The target was a TIGR01244 family protein from Hyphomicrobiales.

Target sequence: MDIKQIDDCFSTTGQIRPEQVEALAAEGYRLIVCNRPDGEDAGQPAFAEIAEAASKAGISAVHIPMTGAPTGAQVDALRNAMAGVDGKILGYCRSGARSQKIHAALND

Starting nanobody (VHH) sequence, numbered sequentially along the chain: EVQLVESGGGLVQAGGSLRLFCAASGFTFDDLFAAWLRQAPGKRREWVALINRGGGTRYADSVKDRFTISRDNAKNTVSLQMNSLKPEDTAIYFCARQGVYFGRLWGQGTQVTVSS

Folding the sequences together gives this model.
């Protein structure tokens, strides 16, 4: 898993799988942000599967699907999700690029 | 030591006003990103307001047009002017800093209680 650390609390990666979530929780991740719409690729885990694995691991997951540049509403949703978390945050999409873009918009 | 210290909280009647202050020590805001968060009893912490490097401001919908965030680089402080306060604004208010240098940094908070 190629995780790119963006700042001291936020990292990005490509598509994750439900079986990886417990290990992520053990490494200190407390929020998973999915920026990928369901159904982009065959065999892509649905967000619901990631959310269920997160719930079982005792951590939060939020779905903020993006197809282009982040909207103000999407950025506000990320701000609210992050505000409630004391721990590391992992954003993912297909490659991590959309997650990097929405993170960059937090500081606008 | 790096610290953020919030002040200015207290008890106020609904419709009233308060001004919160956040003082930084161990670093300077120096046009960095700063934010106010709040946590009501039994609820998760939520974002309230932010001021970015360029001085641009953003507000959560629940406080828009009632709260104003500002930064004073000479005093190394960020403040939150809160007008038309409602009982729903009752919370511990936290000053936070985000940016590439330190990431998120939170203070100990200041209590705001709005009575009906």

All structures and binding effects described here were computed, and none is an experimental finding.

## Design 1: Leu50→Ile, Arg58→Trp

In the binder's CDR2, Leu50 lay against target Arg79, while Arg58 sat near that like charge and hydrogen-bonded to the backbone of target Asp108. With both mutations, the binder's predicted hold was far weaker, and the starting design remained the reference. No reliable pose emerged to explain the loss.

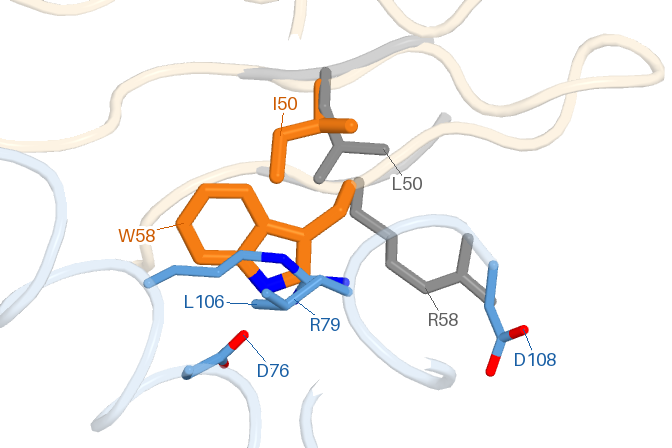
Leu50→Ile and Arg58→Trp overlaid on the earlier pose, with old side chains gray, new ones orange, and target Asp76, Arg79, Leu106 and Asp108 blue. Here and below, any dashes link polar atoms that lie close in one sampled model; the description keeps to bonds found in a majority of the models.

## Design 2: Gly54→Asp, Phe102→Tyr

Binder Gly54 in CDR2 had no stable contact, and Phe102 in CDR3 grazed target Asp8. The variant was predicted to bind worse. Its placement was too uncertain to suggest why.

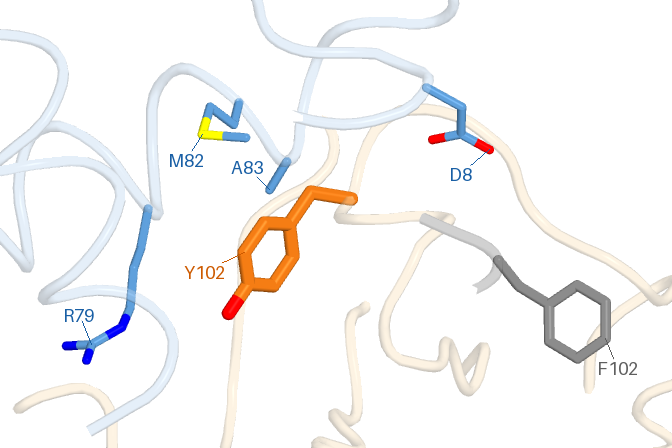
Phe102→Tyr overlaid on the earlier pose, with target Asp8, Arg79, Met82 and Ala83.

## Design 3: Leu50→Asn, Phe102→Leu

Binder Leu50 rested on target Arg79, and binder Phe102 brushed target Asp8. Together the mutations greatly helped predicted binding, and this design became the reference. Asn50 kept the packing and added a hydrogen bond to Arg79, Leu102 had no lasting contact, and binder Arg58 now packed against target Gly72. A polar amide may suit a charged neighbor better than leucine does, but this pair could not apportion the credit.

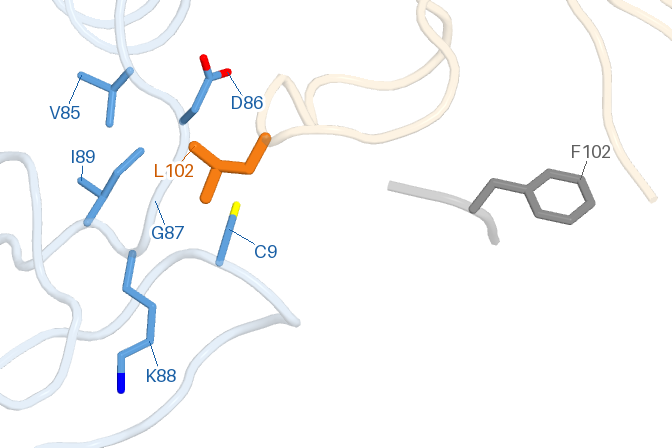
Phe102→Leu with target Cys9, Val85, Asp86 and Ile89.

## Design 4: Ala34→Ser, Leu102→Arg

Neither Ala34 in the binder's CDR1 nor Leu102 engaged the target steadily. Once both were mutated, the modelled interaction persisted largely unaltered, and the reference was kept. Ser34 found no partner and Arg102 only skimmed target Asp8, probably too lightly for their opposite charges to matter.

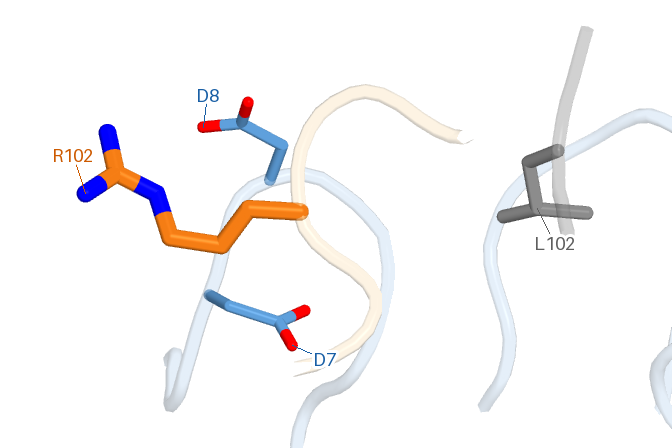
Leu102→Arg with target Asp7 and Asp8.

## Design 5: Phe33→Asp

Binder Phe33 in CDR1 leaned on target Asn107. The mutation was roughly binding-neutral in the prediction and was not adopted. Asp33 still met Asn107, although binder Asn50 lost its hydrogen bond to target Arg79. The aromatic ring appeared dispensable.

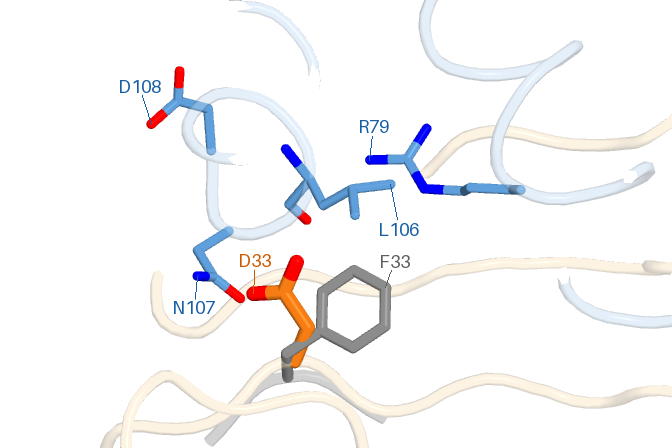
Phe33→Asp with target Arg79, Leu106, Asn107 and Asp108.

## Design 6: Asn50→Leu, Leu102→Ala

Binder Asn50 hydrogen-bonded to target Arg79, while binder Leu102 had no regular partner. In this variant, the computed hold on the target was much weaker. Leu50 packed without that bond, and Ala102 grazed target Cys9. Binder Trp47 lost a backbone hydrogen bond to target Asn80, and binder Asn52 and Arg58 stopped packing against target Asp108 and Gly72, respectively, suggesting a wider disturbance.

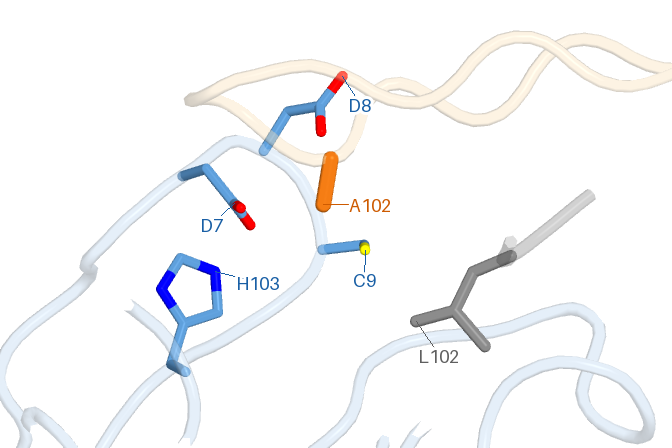
Leu102→Ala with target Asp7, Asp8, Cys9 and His103.

## Design 7: Asn50→Leu, Leu102→Arg

The binder again gave up Asn50, the partner of target Arg79, this time with arginine replacing its unengaged Leu102. The variant was predicted to bind far worse. Leu50 could not hydrogen-bond through its side chain, Arg102 brushed target Asp8 and Cys9, and binder Arg58 again lost its packing against target Gly72. Because design 4 had tolerated Arg102, Leu50 was the likelier cause.

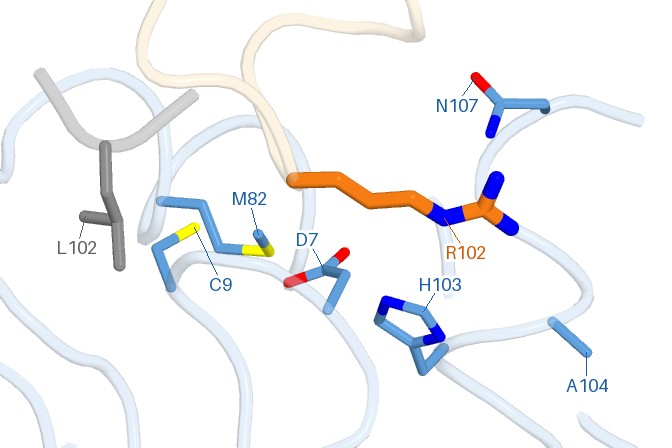
Leu102→Arg with target Asp7, Cys9, Met82 and His103.

## Design 8: Leu102→Ile

Binder Leu102 lacked a persistent target contact. The change to its isomer hurt predicted binding, even though Ile102 packed against target Cys9. Branching closer to the backbone may have constrained CDR3, but the contacts did not explain the loss.

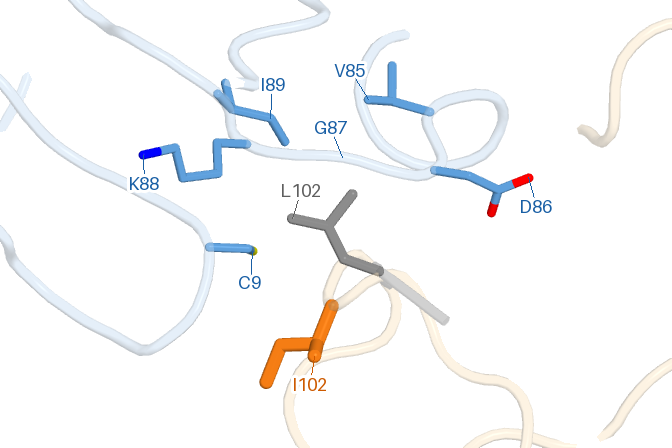
Leu102→Ile with target Cys9, Val85, Asp86 and Ile89.

## Design 9: Phe33→Val, Tyr101→Arg

Binder Phe33 lay against target Asn107, and Tyr101 in CDR3 against target Met82. Once both mutations were introduced, the modelled interaction strengthened, making this the reference. Val33 retained the Asn107 contact, while Arg101 lightly touched target Asp7 and Asp8. A compact residue at 33 or a positive charge near the acidic pair could have helped. Binder Asn50 lost its hydrogen bond to target Arg79, so that bond seemed inessential.

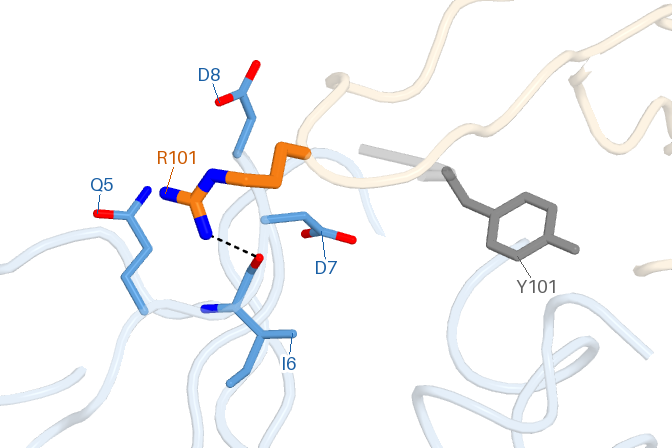
Tyr101→Arg with target Gln5, Ile6, Asp7 and Asp8.

## Design 10: Asn50→Asp, Arg58→Tyr

Binder Asn50 rested on target Arg79. Binder Arg58 held the same helix through a salt bridge to target Asp76, plus packing and a backbone hydrogen bond at target Gly72. The pair of mutations was a large loss for predicted binding.

Asp50 formed a salt bridge with Arg79, while Tyr58 lay against Arg79 and hydrogen-bonded to the backbone of target Asp108. These contacts apparently could not replace those of Arg58, though either mutation might have contributed. The backbone bond between binder Arg45 and target Gly84 also disappeared.

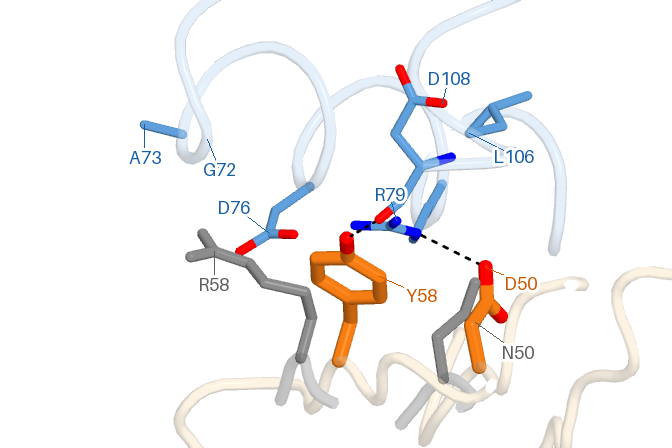
Asn50→Asp and Arg58→Tyr with target Gly72, Asp76, Arg79 and Asp108.

## Design 11: Arg58→Ser, Arg104→Lys

Binder Arg58 engaged target Gly72 and Asp76. Arg104 in CDR3 packed against target Cys9 and Met82 and hydrogen-bonded to the backbones of target Met82 and Val85. With both replaced, the binder's expected hold was far weaker.

Ser58 only grazed target Asp76 and Arg79, Lys104 made no stable contact, and binder Leu37 came off target Ala83. Serine was probably too short, and lysine, despite its charge, lacks arginine's broad array of hydrogen-bond donors. Their separate costs were unresolved.

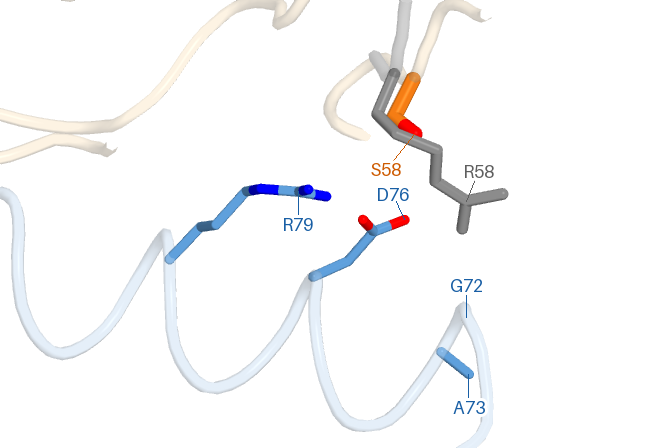
Arg58→Ser with target Gly72, Ala73, Asp76 and Arg79.

## Design 12: Gly103→Val

Binder Gly103 in CDR3 had no consistent contact. The variant was predicted to bind about as well and was not carried forward. Val103 was equally unengaged, suggesting room for a side chain but nothing for it to hold.

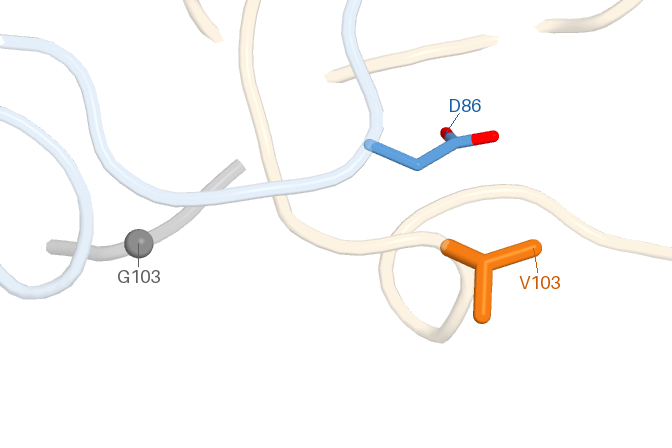
Gly103→Val with target Asp86.

## Design 13: Gln98→Phe

Binder Gln98 in CDR3 made glancing contacts with target Asp7, Met82, His103 and Leu106. The change helped predicted binding and gave the new reference. Phe98 merely brushed target Asn107, so direct contacts did not account for the gain. The ring may instead have supported the loop's shape.

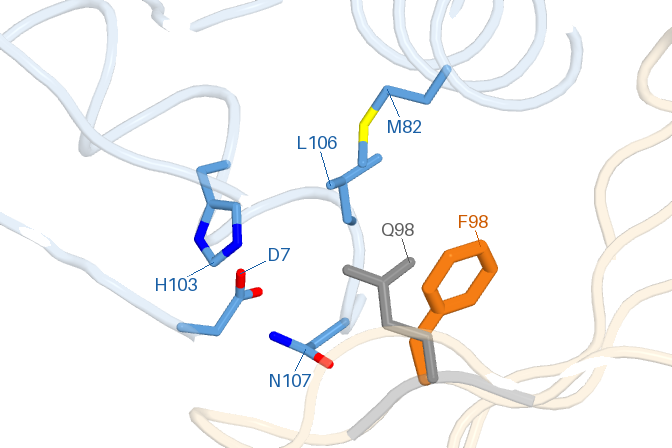
Gln98→Phe with target Asp7, Met82, His103, Leu106 and Asn107.

## Design 14: Asn50→Leu

Binder Asn50 sat against target Arg79. Once leucine was restored on its own, the computed interaction weakened sharply. Leu50 still met Arg79, but binder Trp47 lost its backbone hydrogen bond to target Asn80, and binder Arg58 its packing against target Gly72. The latter loss accompanied every return to leucine, suggesting that Asn50 let its neighbors seat against the helix.

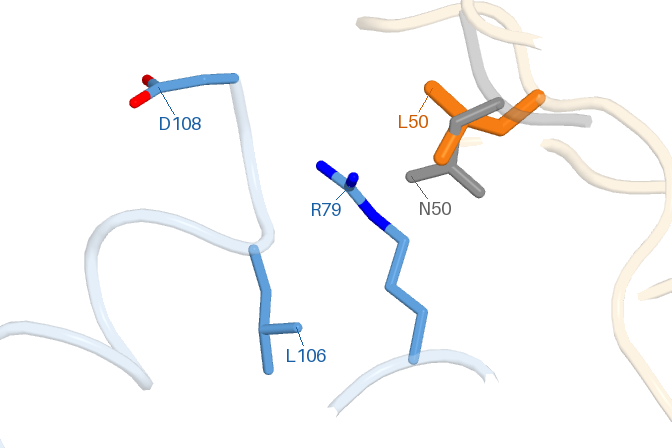
Asn50→Leu with target Arg79, Leu106 and Asp108.

## Design 15: Asn50→Trp, Arg104→Tyr

Binder Asn50 contacted target Arg79, while binder Arg104 touched target Cys9 and bonded to the target backbone at Met82 and Val85. The two mutations were a loss for predicted binding. Trp50 packed against target Arg79 and Leu106 and hydrogen-bonded to the latter's backbone, and binder Asn52 and Arg58 also gained contacts. Tyr104 only rested on Met82, so the missing arginine bonds may have outweighed those additions.

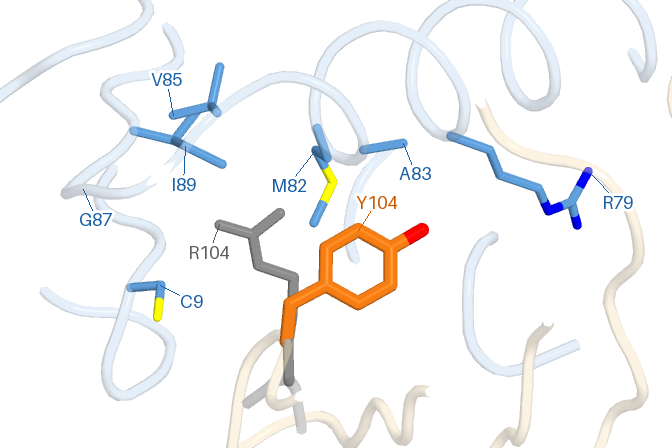
Arg104→Tyr with target Cys9, Met82, Ala83 and Val85.

## Design 16: Val33→Phe

Binder Val33 packed against target Asn107. In the Val33→Phe variant, the modelled hold was much weaker. The ring met target Arg79 and Leu106 instead, and binder Asn50 regained its hydrogen bond to Arg79. In this background, a compact side chain seemed to fit better beside Asn107.

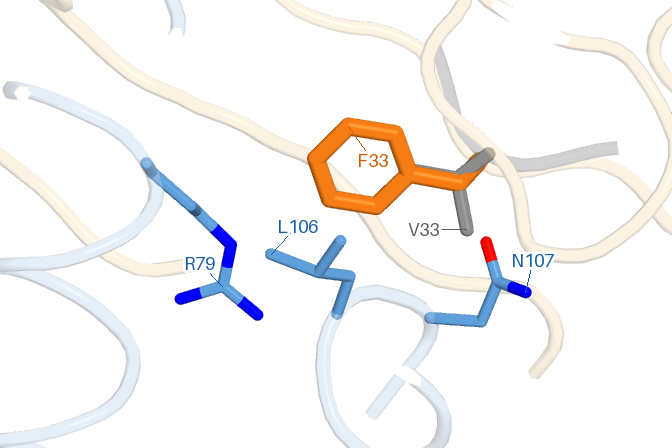
Val33→Phe with target Arg79, Leu106 and Asn107.

## Design 17: Arg58→Gln

Binder Arg58 linked target Gly72 and Asp76, despite the nearby positive charge of target Arg79. The variant was predicted to bind far worse. Gln58 only lay against Arg79, and new hydrogen bonds from binder Asn50 to Arg79 and from the binder's Gly103 backbone to target Asp8 did not compensate. Arginine's reach and salt bridge probably outweighed any repulsion.

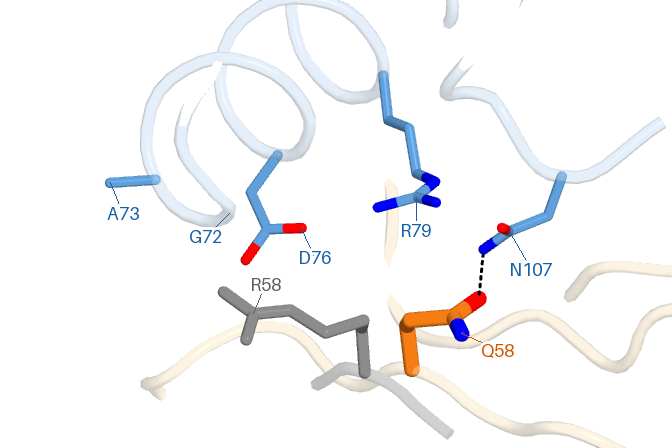
Arg58→Gln with target Gly72, Ala73, Asp76 and Arg79.

## Design 18: Arg53→Thr, Gly103→Ala

Binder Arg53 in CDR2 had no steady partner, and binder Gly103 skimmed target Asp7 and Asp8. The change was about neutral for predicted binding, so the reference stood. Thr53 remained unengaged and Ala103 grazed Asp8, consistent with both positions being peripheral.

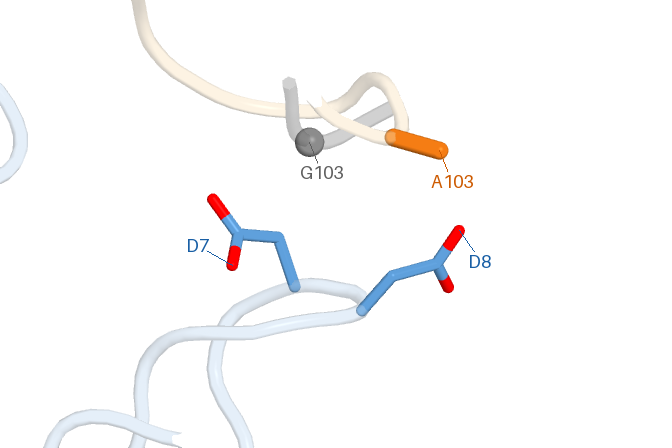
Gly103→Ala with target Asp7 and Asp8.

## Design 19: Arg101→Ser, Leu102→Arg

Binder Arg101 and Leu102 both brushed target Asp7 and Asp8. With these mutations, the computed interaction stayed much the same, and they were not adopted. Ser101 lightly touched Asp7, and Arg102 Asp8. Moving the positive charge along by one residue may have preserved a loose attraction.

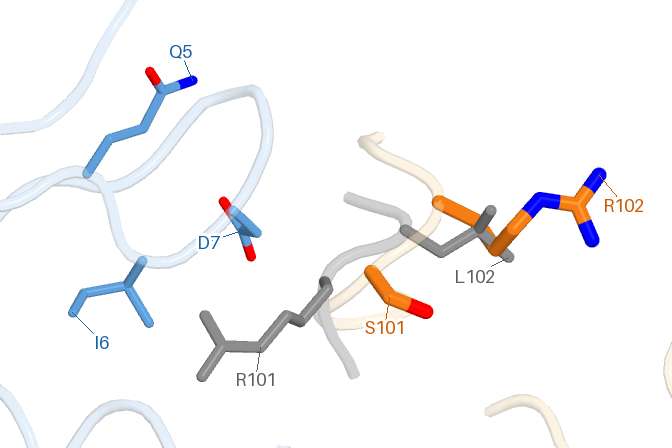
Arg101→Ser and Leu102→Arg with target Gln5, Ile6 and Asp7.

## What the predictions favored

Design 13 was the best overall and was predicted to bind far better than the start, with a confidently modelled interface. It carried Phe33→Val, Leu50→Asn, Gln98→Phe, Tyr101→Arg and Phe102→Leu.

Final sequence: EVQLVESGGGLVQAGGSLRLFCAASGFTFDDLVAAWLRQAPGKRREWVANINRGGGTRYADSVKDRFTISRDNAKNTVSLQMNSLKPEDTAIYFCARFGVRLGRLWGQGTQVTVSS

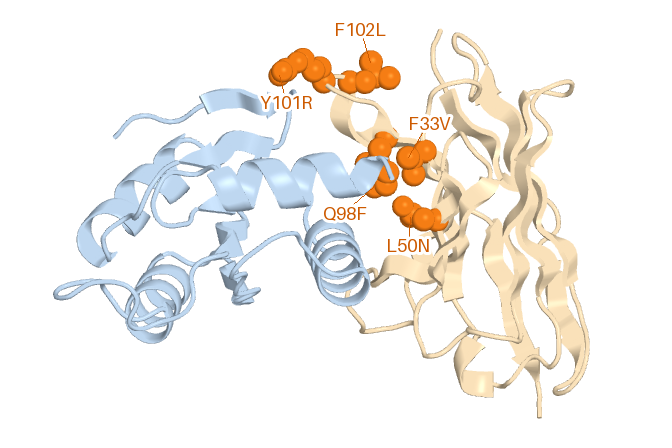
The final complex, with the target pale blue, the binder pale orange and side chains that differ from the start as orange spheres.

The predictions favored two binder arginines: Arg58, spanning target Gly72 and Asp76, and Arg104, bonding to the target backbone at Met82 and Val85, although Arg104 was never mutated alone. They also favored small, neutral, polar asparagine at binder position 50 beside target Arg79, compact valine at 33 against target Asn107, and phenylalanine at 98.

The binder's framework supplied further contacts, untested by mutation. Leu37 met target Ala83, Arg45 held target Ala83, Gly84 and Asp86, and Trp47 lay across target Asp76, Arg79 and Asn80.

The models argued against replacing binder Arg58, restoring Leu50 or Phe33, or placing isoleucine at 102. Extra contacts were a poor guide by themselves, since several designs gained hydrogen bonds or a salt bridge while losing predicted affinity.